# Antibody substitutions at the interface with a bacterial MoaD/ThiS family protein

A glutamate in a loop of the target, a bacterial MoaD/ThiS family protein, marked the centre of the site, where both chains of an antibody Fv met it. All structures and outcomes here were computed, and none was checked by experiment.

Target sequence: MKEAPEMSIRLHLPSRFYYLYEGRDVLDVPGKSVAECLDELVRIIPLMKKALSYASGSMDPHIKVLVNQERVGREGLARKVNDGDEIHFVLGTA

Starting Fv: VH: DVQLVESGGGLVQPGGSRKLSCSASGFTVSESAMHWVRQAPEKGLEWVAYITQSRGEKYYADTVKGRFTISRDDPKNTLFLQMTSLRSEDTAMYYCVRVYWVNYKPLKYFWGQGTTLTVSS VL: DIVMTQATSSVPVTPGESVSISCRSSKSLQVGDDESLLYWFLQRPGQSPQLLIYRASTRASGVPDRFSGSGSGTAFTLTISRLEAEDVGVYYCMQVYEGSYTFGAGTKLELK

Co-folded model of the target and the binder:
Amino acid sequence: MKEAPEMSIRLHLPSRFYYLYEGRDVLDVPGKSVAECLDELVRIIPLMKKALSYASGSMDPHIKVLVNQERVGREGLARKVNDGDEIHFVLGTA
Amino acid sequence: DVQLVESGGGLVQPGGSRKLSCSASGFTVSESAMHWVRQAPEKGLEWVAYITQSRGEKYYADTVKGRFTISRDDPKNTLFLQMTSLRSEDTAMYYCVRVYWVNYKPLKYFWGQGTTLTVSS
Amino acid sequence: DIVMTQATSSVPVTPGESVSISCRSSKSLQVGDDESLLYWFLQRPGQSPQLLIYRASTRASGVPDRFSGSGSGTAFTLTISRLEAEDVGVYYCMQVYEGSYTFGAGTKLELK
């Protein structure tokens, strides 16, 4: 099967960890929720598990999650996503 | 085929300025992290600067910070190194380097042939 | 500022022998449990550098299995078994930790 444009979410990795990928800051993954996209990210790049403190559907609370520039609300990592959506992981400010 | 062609070197006096270019083909410069690496005559390699993939964040070696600026022109598919306040120790072959992942493995580096900068009075 | 030290600048070699090249960093390059952000490059005479090993021990695509990397933290070794004449050149270690890239000074392998 081709890697068709269905189920493709663009992840923008935190710039704080750019040296893990030598300046690569974007990754496209499948997924129907933020959590599913994070599961794929950690599967592809295991070091991101520790970098984001990601475990069992939760993540470092100091990292903000934005879907198409909108901060994720009470749904947290269960927030649904669609093909063409973009997720940003941003270190929160004080 | 991926190609990186550096240009803009030559002879410059100390304190002078020069802009190096790297024309890329076979890929889009914003799809990869791009670097400048230099090698002084009969010396080892020295990393100079890099620019990140999509966000274009810029990082510099301490030896050039404040004097050199890395940039890119995405429509022209070209990487630049603007150099000012040049010193004799900046004399080197300057390489343009593409760094990218093929999938998440293996990591690949492409190097151009380099352009020589000579800083001499 | 991470300093990369390759204590040996030149090693005379004979094809068929095994050779080891050392590299030390002034700071631990370890991330996670088992990875160190240490890379090895070979620059053959008249050529641009070629990546051999990344993350201390993983061979880059197309690199023969006679090249192997080992070590972690601050001490690293590149080993070439059954050296071939084409393996001569300058070997550089490089760190990529914490947003800066630093090369060692290089170790030159020369035929006797």
């Amino acid at each position: 099967m081709k890697e068709a444009p269905e189920m493709s979410i663009r992840l923008h990795l935190p710039s704080r960890f750019y040296y893990l990928y030598e300046g690569r800051d974007v990754l496209d993954v499948p997924g129907k929720s933020v959590a599913e996209c994070l599961d794929e990210l950690v599967r592809i790049i295991p070091l991101m598990k520790k970098a984001l403190s990601y475990a069992s559907g939760s993540m470092d609370p100091h990292i903000k999650v934005l879907v198409n520039q909108e901060r994720v609300g009470r749904e947290g990592l269960a927030r649904k996503v669609n093909d063409g959506d973009e997720i940003h992981f941003v270190l929160g400010t004080a | 085929d991926v190609q990186l062609v550096e240009s803009g070197g030559g002879l410059v006096q100390p304190g002078g300025s020069r802009k190096l270019s790297c024309s890329a083909s076979g890929f889009t410069v914003s799809e990869s992290a791009m670097h400048w690496v230099r090698q002084a005559p009969e010396k080892g390699l020295e990393w100079v600067a890099y620019i990140t993939q999509s966000r274009g964040e810029k990082y510099y070696a301490d030896t050039v910070k404040g004097r050199f600026t890395i940039s890119r022109d995405d429509p022209k598919n070209t990487l630049f190194l603007q150099m000012t306040s040049l010193r004799s120790e900046d004399t080197a072959m300057y390489y343009c380097v593409r760094v990218y992942w093929v999938n998440y493995k293996p990591l690949k580096y492409f190097w151009g042939q380099g352009t020589t900068l000579t800083v001499s009075s | 500022d991470i300093v990369m030290t390759q204590a040996t600048s030149s090693v005379p070699v004979t094809p068929g022998e095994s050779v080891s090249i050392s590299c030390r960093s002034s700071k631990s390059l370890q991330v996670g449990d088992d990875e160190s952000l240490l890379y090895w490059f070979l620059q053959r005479p008249g050529q641009s550098p070629q990546l051999l090993i990344y993350r201390a021990s993983t061979r880059a695509s197309g690199v023969p299995d006679r090249f192997s990397g080992s070590g972690s933290g601050t001490a690293f070794t590149l080993t070439i078994s059954r050296l071939e004449a084409e393996d001569v050149g300058v070997y550089y270690c490089m760190q990529v930790y914490e947003g800066s890239y630093t090369f060692g000074a290089g170790t030159k392998l020369e035929l006797k």

Numbering is sequential along each chain. That glutamate, target Glu22, was hydrogen bonded by heavy-chain Tyr109 and light-chain Tyr39. CDR-H2 followed the same loop from Gly23 to Asp25, while target Tyr18, Tyr19, Ile44 and Leu47 offered hydrophobic surface nearby. Each mutant was made from, and compared with, the best design so far, called the baseline.

## Around target Tyr18 and Tyr19

Heavy-chain E57S was paired with light-chain G99V, replacing residues that grazed target Ser15 and Tyr19, respectively. Predicted binding was unchanged, and the baseline was kept. Val99 lay against target Tyr18 and hydrogen bonded to it through its own backbone, but Ser57 made no stable contact and CDR-H2 lost some bonds to target Asp25. Gains and losses may have cancelled.

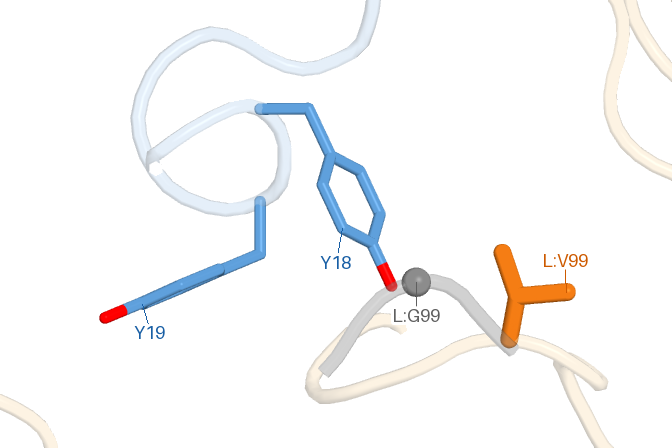
Light-chain G99V beside target Tyr18 and Tyr19, with the old side chain gray, the new one orange and target residues blue. Here and below, any dashes link polar atoms that lie close in one sampled model; the text goes by what most predictions agree on, which may be fewer bonds.

Light-chain Y97R replaced a CDR-L3 tyrosine in marginal contact with target Tyr19. The mutant outperformed in silico and became the baseline. Arg97 was equally peripheral, so its own contacts did not explain the gain. The effect may have been indirect: heavy-chain Arg55 now hydrogen bonded to target Ser15, and heavy-chain Trp101 reached target Ile45.

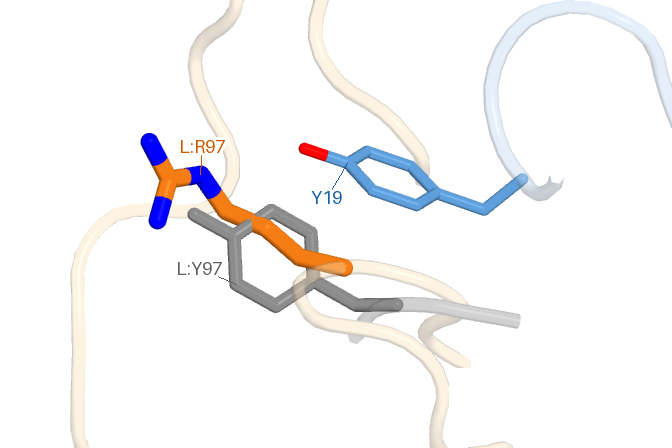
Light-chain Y97R with target Tyr19.

Heavy-chain Y59F removed the hydroxyl from a CDR-H2 ring resting on target Tyr18. It was predicted to be tolerated but was not retained. Phe59 kept the contact, suggesting that the ring mattered more than its hydroxyl.

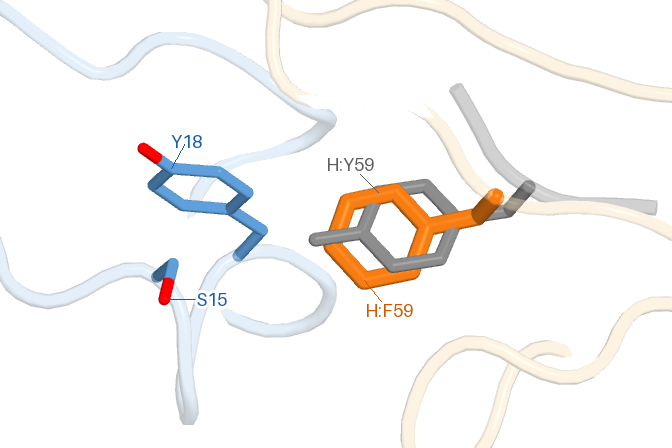
Heavy-chain Y59F with target Ser15 and Tyr18.

## The heavy chain along the central loop

Heavy-chain W101Y altered a CDR-H3 tryptophan that touched target Tyr21, Glu22, Arg24, Leu27 and Ile45, with hydrogen bonds to the Tyr21 backbone and Arg24. Predicted binding stayed level, and tryptophan remained. Tyr101 covered less, meeting target Arg24 and Ile44, while heavy-chain Asn103 and Tyr104 gained bonds to the target's Asp28 backbone and Glu40, respectively. The loop apparently compensated for the smaller ring.

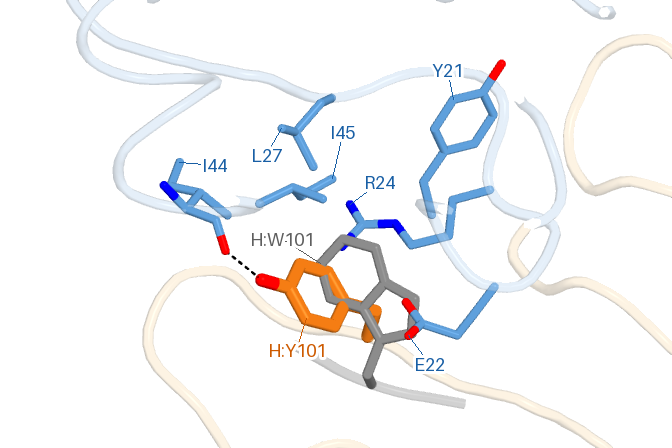
Heavy-chain W101Y among target Tyr21, Glu22, Arg24, Leu27, Ile44 and Ile45.

Heavy-chain Y104G deleted a side chain that lay against target Leu20 and Ile45 and hydrogen bonded to the Leu20 backbone. The mutant matched the baseline in silico and was set aside. Gly104 had no lasting contact, but heavy-chain Trp101 and Asn103 settled against target Ile44, perhaps replacing the lost packing.

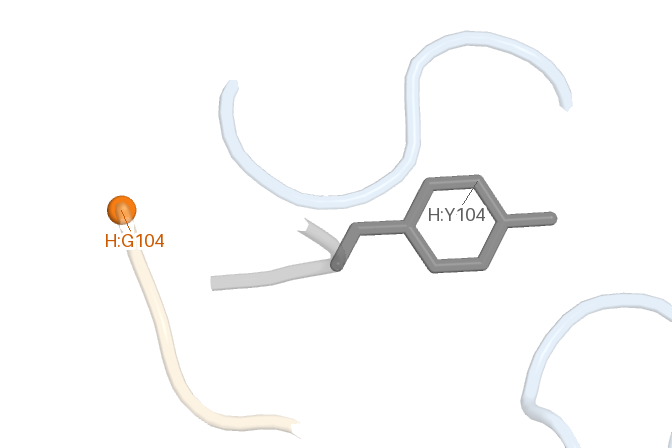
Heavy-chain Y104G, with the old binder overlaid on the new pose and no target residue near enough to draw.

Heavy-chain A33R put a long, charged side chain in CDR-H1, where alanine sat against target Gly23. The substitution was predicted to weaken binding and was dropped. Arg33 still touched Gly23, but the pose shifted, heavy-chain Gln53 lost its backbone bond to that glycine, and light-chain Arg55 came near the like-charged target Arg24. So close an approach probably left little room for arginine.

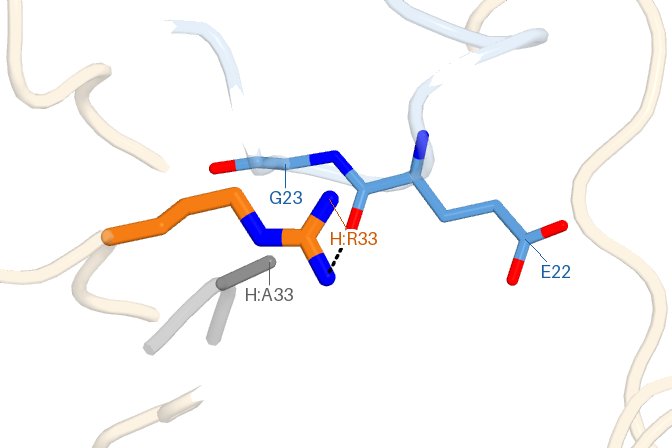
Heavy-chain A33R next to target Glu22 and Gly23.

## CDR-L1 and its neighbours

Light-chain E35W/R97I changed a glutamate lying against target Leu47 and the arginine near target Tyr19. The pair was predicted to be neutral and was not adopted. Trp35 spread over target Ile45, Pro46 and Leu47, while Ile97 remained marginal and the heavy chain lost bonds to target Ser15 and Asp25. Extra hydrophobic coverage brought no net benefit, and arginine did not appear uniquely suited to position 97.

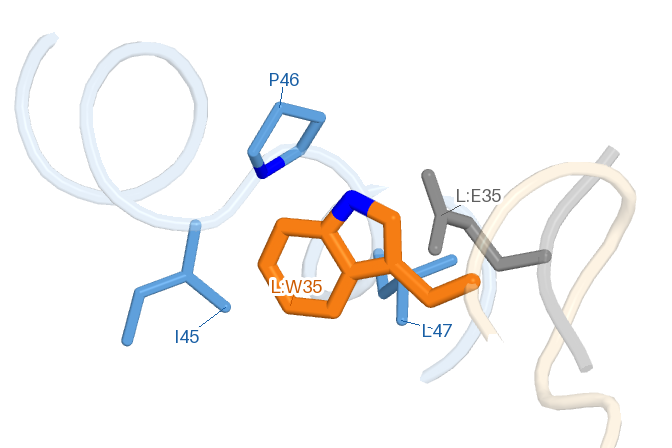
Light-chain E35W over target Ile45, Pro46 and Leu47.

Light-chain Y39I/G99I replaced the tyrosine that touched and hydrogen bonded to target Glu22, and the glycine whose backbone now bonded to target Tyr18. Predicted binding was reduced, so both were discarded. Ile39 only skimmed Glu22, and Ile99 had no stable contact. Depriving the carboxylate of a hydroxyl partner was a plausible cause, although the two substitutions could not be separated.

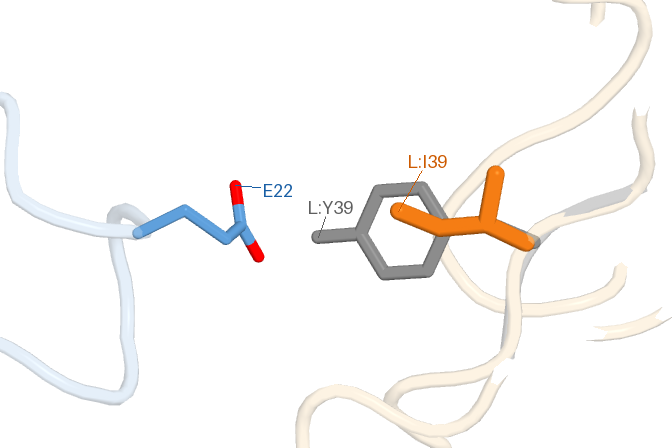
Light-chain Y39I with target Glu22, the old binder overlaid on the new pose.

Heavy-chain L107A, which shortened a leucine against target Glu22, was combined with light-chain V31I, at a valine touching target Leu20 and Leu47. Predicted binding showed no real change, and the baseline stood. Ala107 largely withdrew from Glu22, while Ile31 kept both leucine contacts. The full leucine side chain therefore seemed dispensable, at least in this pairing.

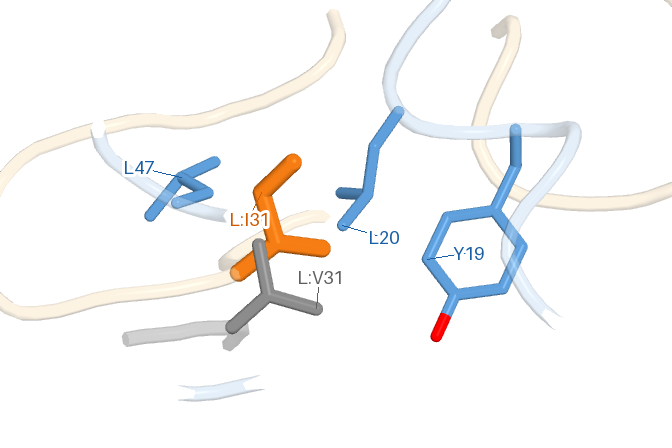
Light-chain V31I with target Tyr19, Leu20 and Leu47.

Light-chain E35D/G99N modified the glutamate against target Leu47 and the glycine bonded to target Tyr18. These substitutions were predicted to be tolerated, without being carried forward. Asp35 still reached Leu47, and Asn99 leaned on Tyr18 and hydrogen bonded to the target's Tyr19 backbone. Those contacts may simply have replaced the glycine's bond.

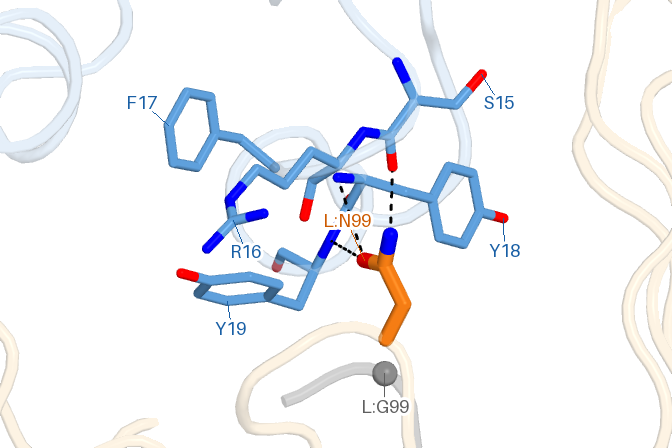
Light-chain G99N beside target Ser15, Arg16, Phe17, Tyr18 and Tyr19.

## The CDR-H3 tip and CDR-L3

Heavy-chain V102E introduced an acid where valine brushed target Arg24. It was predicted to strengthen binding and entered the baseline. Glu102 also only brushed Arg24, without a salt bridge, but heavy-chain Asn103 gained hydrogen bonds to Arg24 and the target's Asp28 backbone. A negative charge near the arginine may have helped seat the loop.

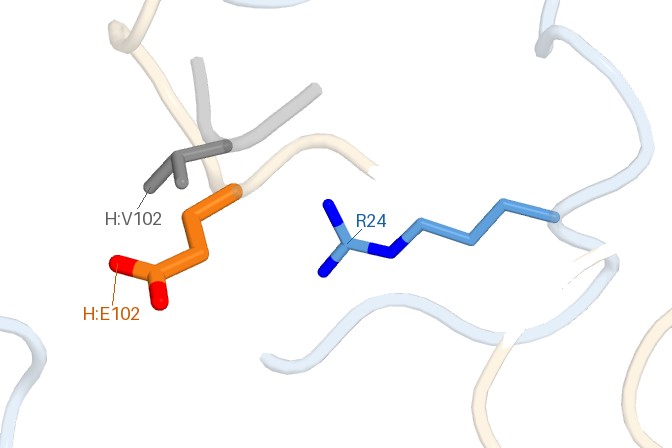
Heavy-chain V102E near target Arg24.

Heavy-chain Y104E came with light-chain V96I. In this baseline, Tyr104 hydrogen bonded to target Glu40 and lay against Arg43 and Ile44, while Val96 grazed target Tyr19. The mutant underperformed badly in silico and was rejected. Glu104 formed a salt bridge with Arg43 and Ile96 pressed against Tyr19, yet CDR-H2 lost bonds to target Gly23 and Asp25. Since glycine had been tolerated at 104 earlier, an acid near Glu40 or extra bulk at 96 seemed likelier causes than loss of the ring alone.

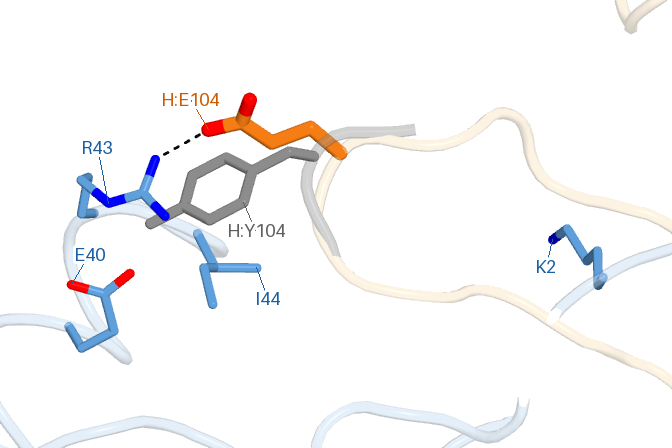
Heavy-chain Y104E with target Lys2, Glu40, Arg43 and Ile44.

Heavy-chain E102Y exchanged the glutamate at the edge of target Arg24 for an aromatic residue. Predicted binding fell sharply, and glutamate stayed. Tyr102 contacted target Glu3 and Arg24, but heavy-chain Trp101 lost its Arg24 packing and its bond to the target's Tyr21 backbone. With glutamate favored over both valine and tyrosine, charge probably counted for more here than direct contact.

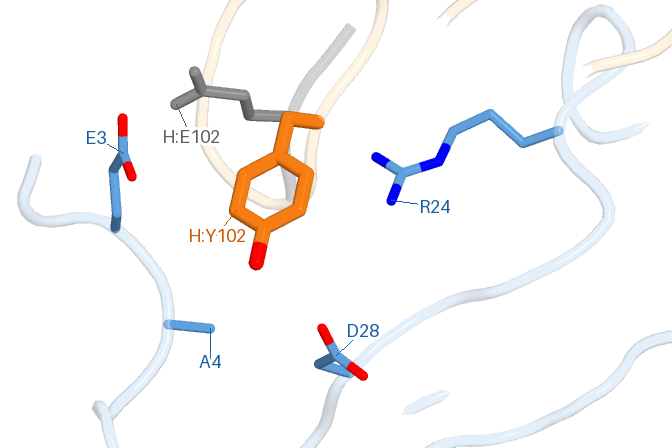
Heavy-chain E102Y with target Glu3, Ala4, Arg24 and Asp28.

Light-chain G99A added a methyl group to a glycine that now only skirted target Tyr18. It was predicted to be damaging and was not kept. Ala99 scarcely reached target Tyr19, and heavy-chain Ser54 and Arg55 lost a hydrogen bond and a salt bridge, respectively, to target Asp25. Simple crowding was an unconvincing explanation, because valine and asparagine had been tolerated in earlier pairs.

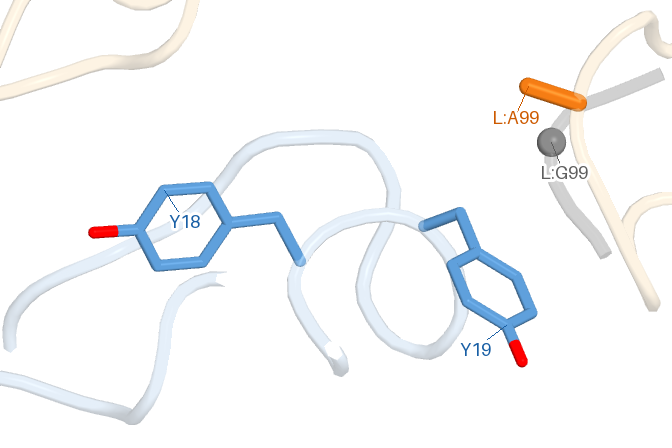
Light-chain G99A with target Tyr18 and Tyr19.

Heavy-chain W101F was joined by light-chain V96G. The tryptophan spanned target Tyr21, Glu22, Arg24, Ile44 and Ile45, whereas the valine lightly touched target Tyr19. Together they were predicted to be advantageous and formed the new baseline. Phe101 gave up the bond to the Tyr21 backbone but retained Glu22, Ile45 and Arg24, including its backbone bond to the arginine; Gly96 stayed peripheral. Heavy-chain Tyr50 gained a bond to the target's Glu22 backbone, and heavy-chain Arg55 one to Tyr21. Smaller residues may have let CDR-H2 settle closer, though neither substitution could be credited alone.

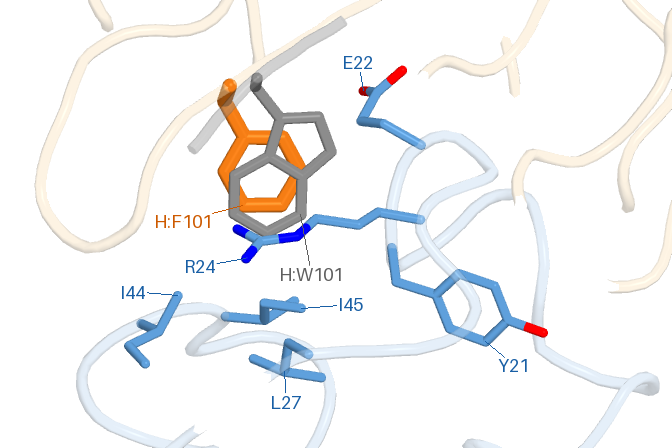
Heavy-chain W101F among target Tyr21, Glu22, Arg24, Leu27, Ile44 and Ile45.

## The light-chain rim

Light-chain E35D, now on its own, shortened the acid against target Leu47. Predicted binding was unchanged, leaving glutamate in place. Asp35 preserved the contact, consistent with a permissive rim position.

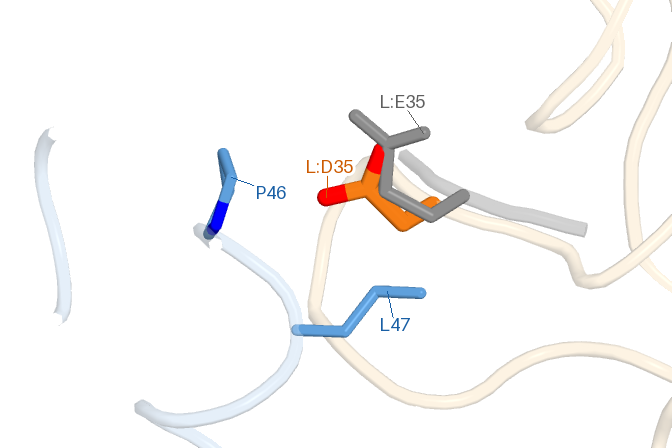
Light-chain E35D with target Pro46 and Leu47.

Heavy-chain K105T and light-chain S100P replaced residues with no persistent target contact. The combination was predicted to weaken binding severely and was discarded. Neither new residue engaged the target, but light-chain Gly99 lost its backbone bond to target Tyr18, and heavy-chain Tyr50 its bond to the Glu22 backbone. Proline restricts backbone geometry and may have distorted CDR-L3, although threonine could also have contributed.

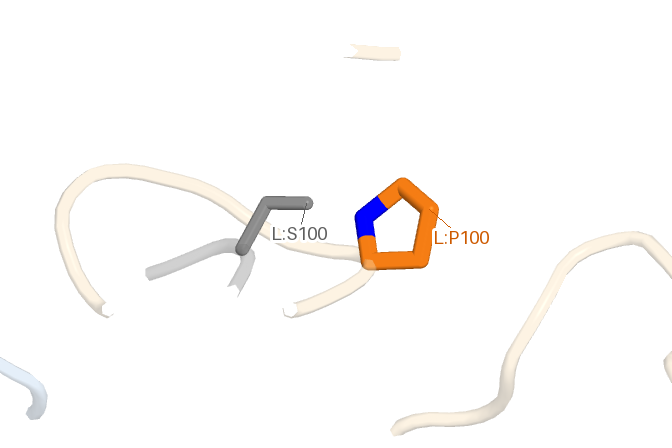
Light-chain S100P, with no target residue close enough to draw.

Light-chain E98M removed a charge on the fringe of target Tyr19. The mutant underperformed in silico, so the baseline held. Met98 made no closer contact, while heavy-chain Arg55 lost its bond to target Tyr21 and light-chain Leu37 left target Leu47. Local contacts offered no clear explanation.

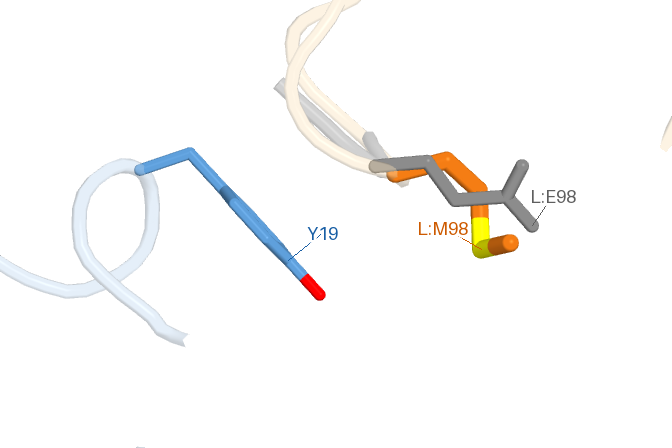
Light-chain E98M near target Tyr19.

## What the target favored

The best design carried heavy-chain W101F/V102E and light-chain V96G/Y97R. Its predicted binding was greatly improved over the start, and its interface was modelled with confidence.

Final Fv: VH: DVQLVESGGGLVQPGGSRKLSCSASGFTVSESAMHWVRQAPEKGLEWVAYITQSRGEKYYADTVKGRFTISRDDPKNTLFLQMTSLRSEDTAMYYCVRVYFENYKPLKYFWGQGTTLTVSS VL: DIVMTQATSSVPVTPGESVSISCRSSKSLQVGDDESLLYWFLQRPGQSPQLLIYRASTRASGVPDRFSGSGSGTAFTLTISRLEAEDVGVYYCMQGREGSYTFGAGTKLELK

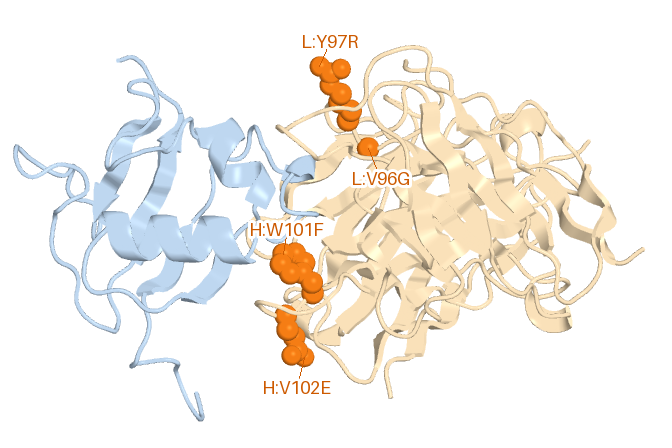
The final complex, with the target pale blue, the binder pale orange and side chains that differ from the start as orange spheres.

The predictions favored a close hold on the target's Glu22–Asp25 loop. That meant a hydrogen-bonding tyrosine at light-chain 39 for Glu22, a small residue at heavy-chain 33 over Gly23, and polar CDR-H2 groups, notably Ser54 and Arg55, around Asp25. Target Arg24 was best served by an aromatic ring at heavy-chain 101, an acid at 102 and a bond from Asn103. On the flanks, a ring at heavy-chain 59 suited target Tyr18, and aliphatic light-chain residues 31 and 37 covered Tyr19, Leu20 and Leu47. In CDR-L3, the preferred design had glycines at 96 and 99, arginine in place of tyrosine at 97, and glutamate at 98.

The predictions argued against heavy-chain Arg33 and Tyr102 and light-chain Met98 and Ala99. Less certainly, since they appeared only in pairs, they disfavored heavy-chain Glu104 and Thr105 and light-chain Ile39, Ile96, Ile99 and Pro100. A new salt bridge or wider hydrophobic contact did not ensure better predicted binding, and the favored designs were those that kept the central loop's hydrogen bonds largely intact.